Editing an antibody against a toxin-antitoxin protein

The surface this antibody Fv covers combines beta strands, an adjoining helix and nearby loops, with hydrophobic side chains lying among charged ones. It belongs to the cytotoxic translational repressor of a toxin-antitoxin stability system from Methanomicrobiales.

Target sequence: MPYTVIWTEKALKNLKKLPRETAARIVAAVERTRANPLDHLHPLRGSPYFKLRVGNYRVILDLRKKAMIVYVIKVGKRENVYDRI

Starting design: VH: EVQLVESGAEVKKPGASVKVSCKASGYDFELYYMHWVRQAPGQRLEWMGWILPFLGSTKYSQKFQDRVTITRDTSASTAYMELSSLRSEDTAIYYCARLTYYYSPNKDYSDYKYTSYWGQGTLVTVSS VL: QSALTQPASVSGSPGQSITISCTGTSSDIASFDFISWFQQHPGKAPKLMLYDVSKRPSGVSSRFSGSKSGNTASLTISGLQAEDEADYYCSSLGLNDRFVFGGGTKLTVL

Predicted starting complex, target first:
């Protein structure tokens, strides 16, 4: 059973600032994780969150395994996405 | 101020379709899930589905998935719900609602700016 | 059939406290951390009273409070007033991308 993916307001604001094609690639990459998130997501050291790499971009996610929910909480370039995590 | 304004009441015959519109103002329409919820006279609230306008993605209640279509026009800040093959039991008030749950990775119980917003409701009457 | 179970009705007298329960199964409800409560007066759209179990939106009286224990969330109304007479619904995220409302509770103020 695939996970529910919920896009937070913050993550959508991040996407809206990106070129359309870049945002589409990121959305598609997140959608591919639904069936087996742990196969695609890597723990973010020092936090309860996970990351997904999409080219020069990173997606920060909150994975709720018992509920089978993936919250997409932040999207940004690798050099600054970890700020204020 | 956030407002959701729905289209006017409809009278339909069994077998017809209805399309209810919901025009949003006062916020960035694309960034928030929009839900459709109906309530037959004297009955409980029934969730029908949601749309995320930025992506155009939808999810439907299993009860309605064969008959409901939720769409949007982002340039008009408007969501639509179309219900086909109407029956008398589809007589209800149909609401659009912004039912966004606040998500905070760092917890913030003092953030009371978030609430739900509901349209005024659209009465759809299905009678022969 | 709703995955969230509420009593059909509760009643209380002005000034008393009352509690409305909302019970789900762990197999049908994503998390009880996301329980919301809505108040609905006749002929009107629902109004959000609490979200994330216990958080109050702006304009909601502190007489409304929420809690959870296990698979049960509770809405408590203290200092009951006549205008509190309404239907109350809990809601949450369900499984399979669903949203779920409880069956509703009619509160009568005697």
């Amino acid at each position: 059973m695939p996970y529910t993916v919920i896009w937070t307001e913050k993550a959508l604001k991040n996407l809206k600032k990106l070129p359309r094609e870049t945002a589409a690639r990121i959305v598609a990459a997140v959608e591919r994780t639904r069936a087996n998130p742990l196969d695609h997501l890597h723990p973010l050291r020092g936090s309860p969150y996970f990351k997904l790499r999409v080219g020069n971009y990173r997606v920060i996610l909150d994975l709720r395994k018992k509920a089978m929910i993936v919250y997409v909480i932040k999207v940004g370039k690798r050099e600054n996405v970890y700020d204020r995590i | 101020e956030v407002q959701l304004v729905e289209s006017g009441a409809e009278v339909k015959k069994p077998g017809a379709s209805v399309k209810v519109s919901c025009k949003a103002s006062g916020y960035d329409f694309e960034l928030y899930y929009m839900h459709w919820v109906r309530q037959a006279p004297g009955q409980r609230l029934e969730w029908m589905g949601w749309i995320l306008p930025f992506l155009g993605s939808t999810k439907y209640s299993q009860k309605f998935q064969d008959r409901v279509t939720i769409t949007r026009d982002t340039s008009a800040s408007t969501a639509y719900m179309e219900l086909s093959s109407l029956r008398s039991e589809d007589t209800a008030i149909y609401y659009c609602a912004r039912l966004t749950y606040y998500y905070s990775p760092n917890k913030d119980y003092s953030d009371y700016k978030y609430t739900s917003y509901w349209g005024q409701g659209t009465l759809v009457t299905v009678s022969s | 059939q709703s995955a969230l179970t509420q009593p059909a009705s509760v009643s209380g007298s002005p000034g008393q406290s009352i509690t409305i329960s909302c019970t789900g199964t762990s197999s049908d409800i994503a998390s009880f951390d996301f329980i919301s409560w809505f108040q609905q007066h006749p002929g009107k759209a629902p109004k959000l009273m609490l979200y994330d179990v216990s958080k109050r939106p702006s304009g909601v009286s502190s007489r409304f409070s929420g809690s959870k224990s296990g698979n049960t969330a509770s809405l408590t109304i203290s200092g009951l007033q006549a205008e509190d007479e309404a239907d109350y619904y809990c809601s949450s995220l369900g499984l399979n991308d669903r949203f779920v409302f409880g069956g509703g509770t009619k509160l009568t103020v005697l």

Binder residues are marked heavy or light, and numbering runs sequentially along each chain. Each round edits the template, the best design so far. All structures and effects come from comparing computed models, not from measurement.

Round 1 changes Y to F at heavy position 33, where tyrosine hydrogen-bonds to the backbone of target W7. Is predicted binding tighter, looser or the same?

Result: Far looser. Phenylalanine rests against target W7 and L12, but the hydrogen bond disappears and the binder shifts. The hydroxyl probably holds the interface in register.

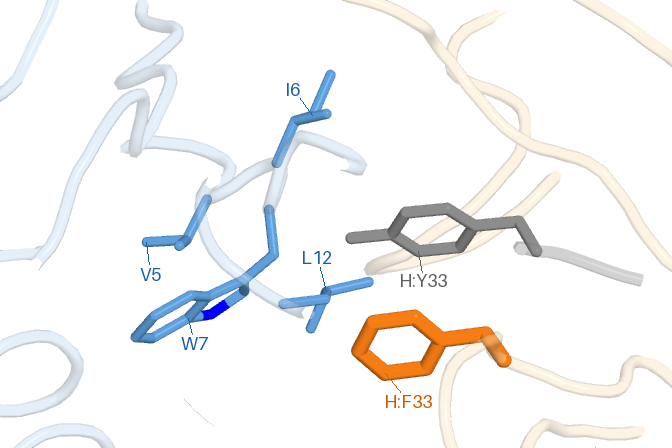
Y (gray) to F (orange) at heavy position 33, with target V5, I6, W7 and L12 in blue. The close-ups each come from a single predicted structure, whose polar contacts are dashed; the discussion ignores those that don't recur across predictions.

Round 2 changes Y to H at heavy position 32 and N to P at heavy position 106. The tyrosine touches and hydrogen-bonds to target E9, while the asparagine has no lasting contact. Does this pair compromise modelled binding?

Result: It doesn't; it strengthens it, and both edits enter the template. Heavy H32 keeps both interactions with target E9, heavy P106 meets target Y49, and heavy Y101 reaches target I6. Proline may stiffen CDR-H3 usefully, but neither edit can be credited alone.

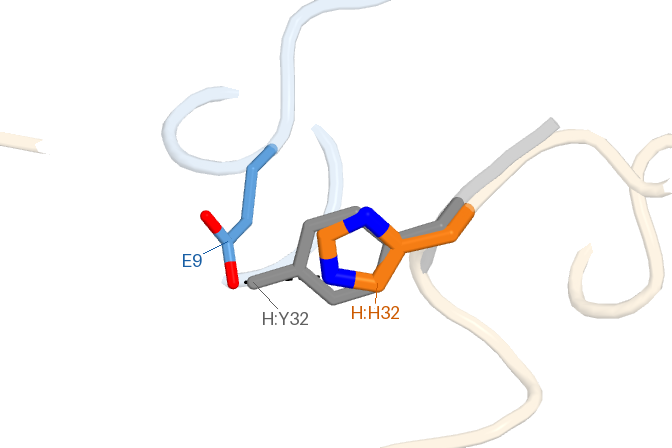
Y to H at heavy position 32, with target E9.

Round 3 changes L to S at light position 95, where leucine only grazes target M1. How does this look for binding?

Result: Promising: predicted binding improves, and the edit is kept. Serine lies against target M1 and M68, and heavy Y33 and W50 gain contact with target I6, although light D97 loses some contact with target T4. A smaller residue may let CDR-L3 settle closer.

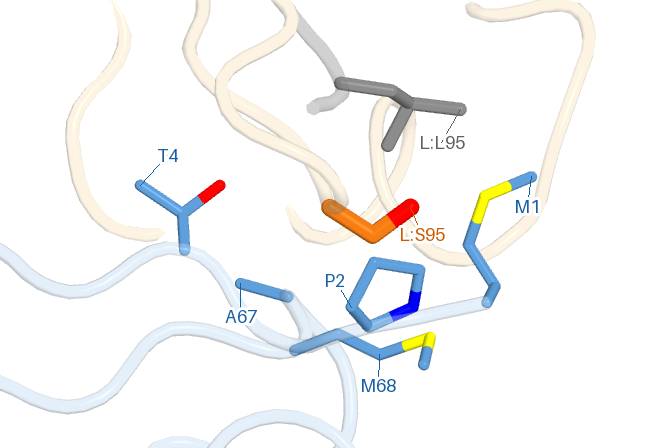
L to S at light position 95, with target M1, T4 and M68.

Round 4 changes E to I at heavy position 30, where glutamate forms a salt bridge with target K16. Would ordering this variant be expected to give a better binder?

Result: No, a roughly equivalent one, so the template stays. Isoleucine leans on target K16, and contact with the lysine's hydrocarbon stem may offset the lost charge pair.

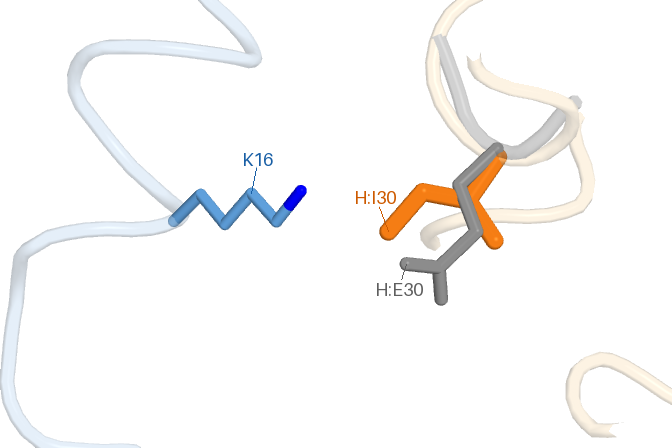
E to I at heavy position 30, with target K16.

Round 5 changes F to W at heavy position 54 and Y to K at heavy position 103. The phenylalanine covers target L15 and K16; the tyrosine touches target D62, Y71 and I73, hydrogen-bonding to the aspartate. What is the computed verdict: tighter, looser or the same?

Result: About the same, and neither edit is kept. Tryptophan holds the same partners, while lysine gives up the tyrosine's and sits near the similarly charged target R64. New contacts from light D33 to target I69 and Y71 may compensate.

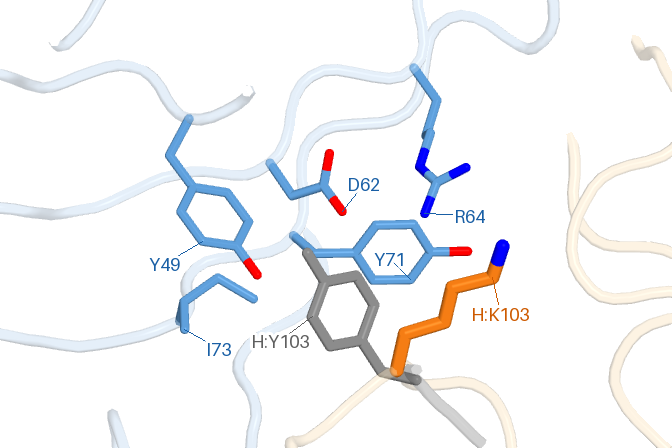
Y to K at heavy position 103, with target D62, R64, Y71 and I73.

Round 6 changes P to G at heavy position 106 and K to D at heavy position 107. The proline sits against target P48 and Y49, the lysine against target I85. Is binding compromised?

Result: Yes, predicted binding weakens, and the pair is dropped. Glycine merely brushes target R84, and aspartate finds no stable partner. Lost packing, a floppier loop or the reversed charge could each contribute.

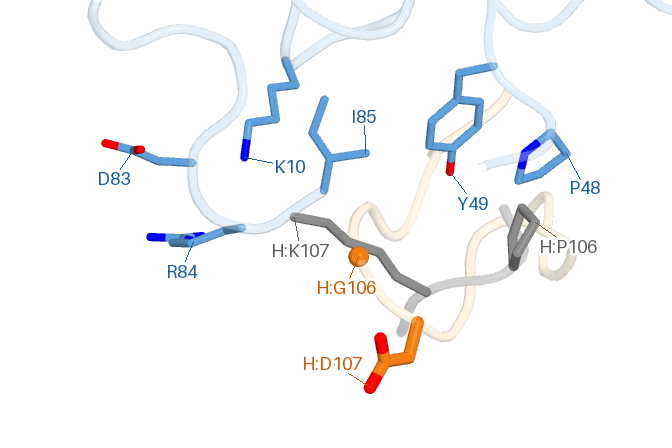
P to G at heavy position 106 and K to D at heavy position 107, with target P48, Y49, R84 and I85.

Round 7 changes K to L at heavy position 59 and S to G at light position 27. The lysine lies near the positive target R34, and the serine skims target K66. What is the outlook for binding?

Result: Unremarkable, with modelled binding about unchanged and the template retained. Leucine just reaches target T4, and glycine has no persistent contact. Any relief from charge repulsion may be cancelled by losses elsewhere, including light L93 against target T4.

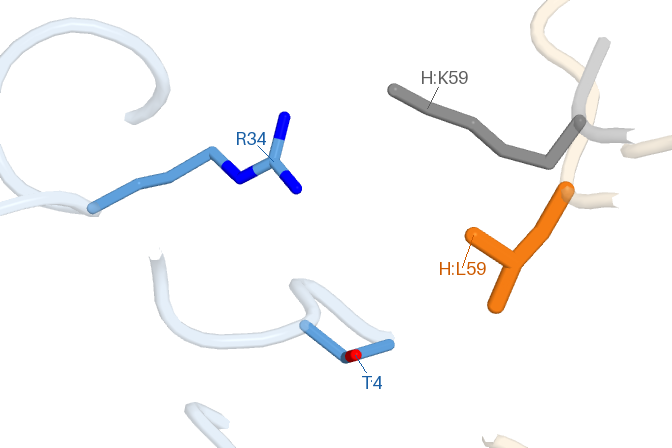
K to L at heavy position 59, with target T4 and R34.

Round 8 changes Y to L at heavy position 33, whose tyrosine now touches target I6 besides bonding to the backbone of target W7. Would this give a better binder than the template?

Result: No, a far worse one is predicted. Leucine makes no consistent contact, and the binder shifts. Like phenylalanine, it lacks a hydroxyl, which again suggests that the hydrogen bond is an anchor.

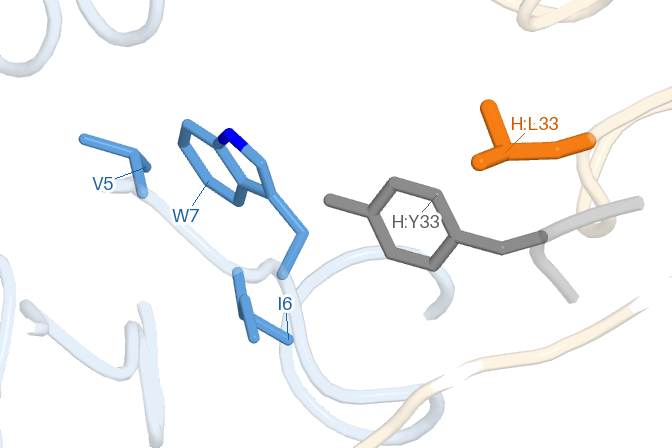
Y to L at heavy position 33, with target V5, I6 and W7.

Round 9 changes Y to G at heavy position 109 and S to P at light position 95. The tyrosine has no regular target partner; the serine touches target M1 and M68. Does computed binding tighten, loosen or hold?

Result: It roughly holds, and the template stands. Glycine stays clear of the target, and proline keeps serine's partners, consistent with compact residues suiting light position 95.

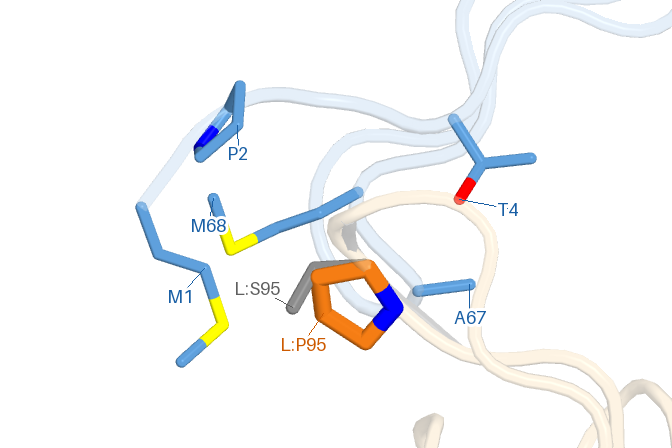
S to P at light position 95, with target M1, P2 and M68.

Round 10 changes L to I at heavy position 52, where leucine nestles against target W7 and L12. Does that harm binding?

Result: No, predicted binding is essentially intact, though the edit is not adopted. Isoleucine retains only target L12, while heavy Y33 picks up packing against target W7. Neighbors apparently make up for the altered branching.

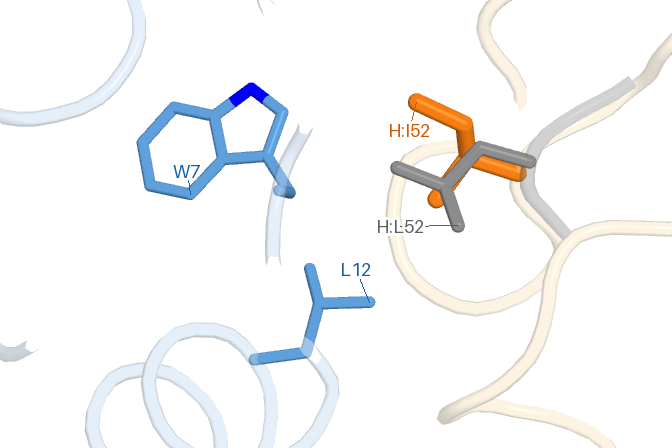
L to I at heavy position 52, with target W7 and L12.

Round 11 changes S to R at light position 27, where serine has only glancing contact with target K66. How does binding look?

Result: Poor; modelled binding deteriorates sharply. Arginine hydrogen-bonds to the backbone of target A67, but heavy Y33 and W50 lose contact with target I6. A long cation near target K66 may unsettle the fit, though the contacts do not clearly explain so large a drop.

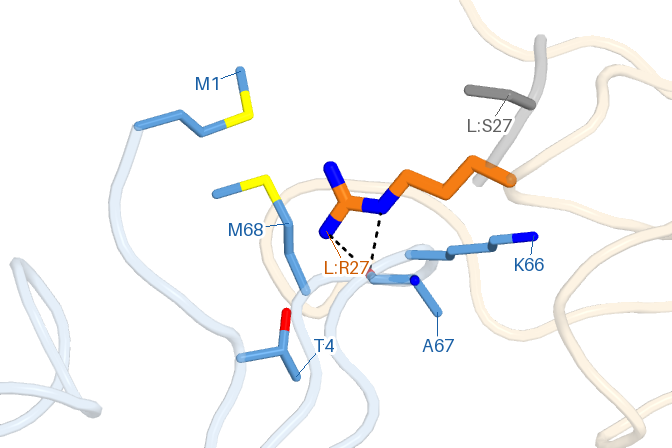
S to R at light position 27, with the old binder overlaid on the new pose beside target K66, A67 and M68.

Round 12 changes L to W at heavy position 31, where leucine fits against target E9, L12 and K13. Would ordering it be expected to improve on the template?

Result: No, the prediction is a much worse binder. It cannot be placed reliably, so its contacts are unknown. Tryptophan is plausibly too bulky for this spot on the helix.

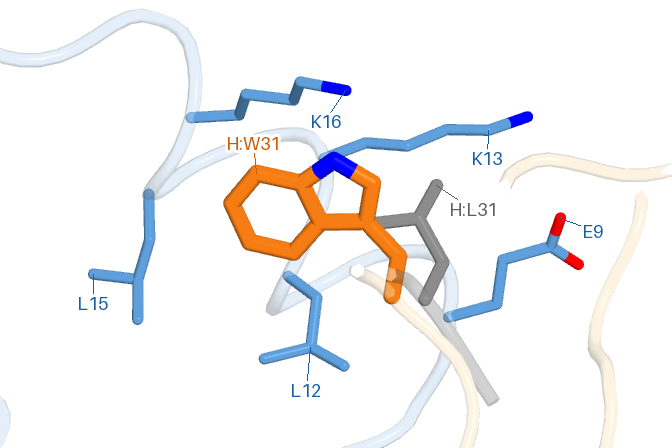
L to W at heavy position 31, overlaid on the template's pose beside target E9, L12 and K13.

Round 13 changes D to L at heavy position 28, where aspartate forms a salt bridge with target K16. Is predicted binding tighter, looser or the same?

Result: Much looser, with no trustworthy bound arrangement to inspect. This charge pair seems to matter more than the one at heavy position 30, although the aspartate could also help shape CDR-H1.

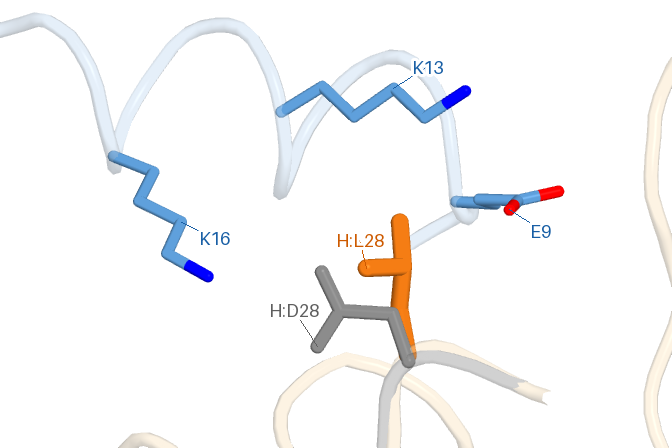
D to L at heavy position 28, overlaid on the template's pose beside target E9, K13 and K16.

Round 14 changes F to D at heavy position 54, whose ring lies across target L15 and K16. Does this compromise computed binding?

Result: Yes, severely, and the binder's placement becomes uncertain. Since tryptophan is tolerated in a paired edit, this patch probably needs a large nonpolar surface that a small, charged aspartate cannot supply.

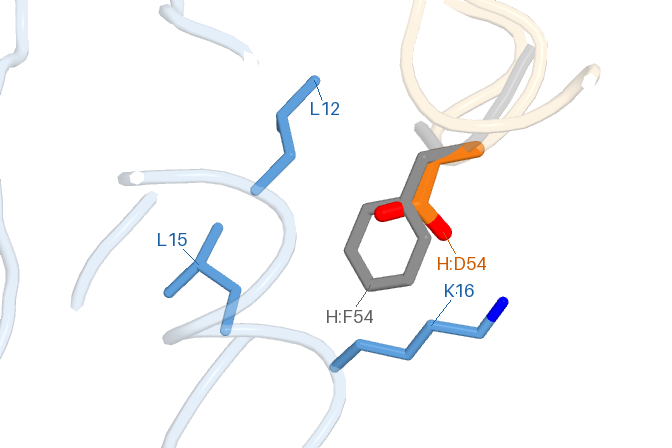
F to D at heavy position 54, overlaid on the template's pose beside target L12, L15 and K16.

Round 15 changes L to I at heavy position 55 and D to E at light position 33. The leucine contacts target W7 and V27, and the aspartate grazes target R64 and A67. How does this pair look?

Result: Unremarkable, with predicted binding about level, so neither edit is kept. Isoleucine preserves both contacts, and the longer glutamate forms a salt bridge with target R64. The cost of shedding water may cancel that bridge's benefit.

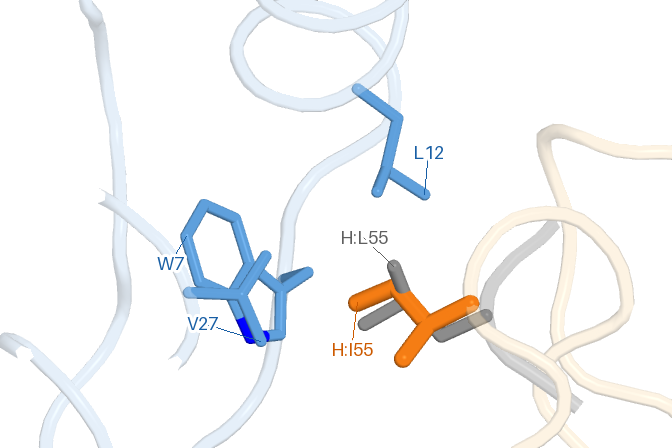
L to I at heavy position 55, with target W7, L12 and V27.

The best design carries Y to H at heavy position 32, N to P at heavy position 106 and L to S at light position 95. It is predicted to bind better than the start, with a confidently modelled interface.

Final design: VH: EVQLVESGAEVKKPGASVKVSCKASGYDFELHYMHWVRQAPGQRLEWMGWILPFLGSTKYSQKFQDRVTITRDTSASTAYMELSSLRSEDTAIYYCARLTYYYSPPKDYSDYKYTSYWGQGTLVTVSS VL: QSALTQPASVSGSPGQSITISCTGTSSDIASFDFISWFQQHPGKAPKLMLYDVSKRPSGVSSRFSGSKSGNTASLTISGLQAEDEADYYCSSLGSNDRFVFGGGTKLTVL

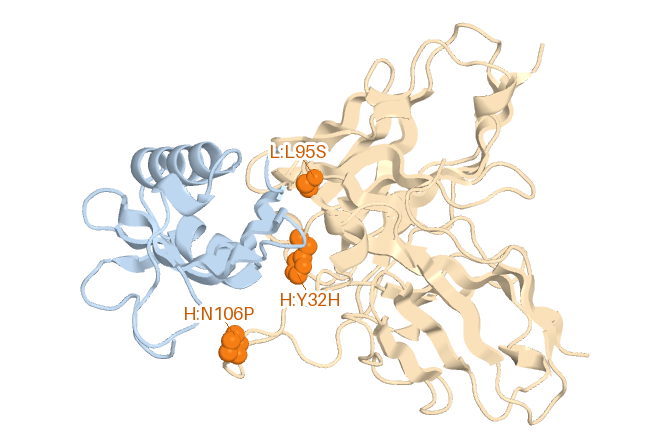
The final complex, with the target pale blue, the binder pale orange and the side chains that differ from the start as orange spheres.

Against this target, the predictions favor tyrosine at heavy 33 to bond to the backbone of target W7, and aspartate at heavy 28 to pair with target K16. Along the target helix, they favor a moderately sized hydrophobic residue at heavy 31 and an aromatic ring at heavy 54. Gains come with a compact residue at light 95, beside target M1 and M68, and with heavy H32 and P106 together.

Heavy positions 30, 52 and 55 tolerate isoleucine, the last tested only in a paired edit. The changes to avoid are losing the hydroxyl at heavy 33, the acid at heavy 28 or the ring at heavy 54, placing tryptophan at heavy 31 or arginine at light 27, and replacing heavy P106 and K107 together with glycine and aspartate.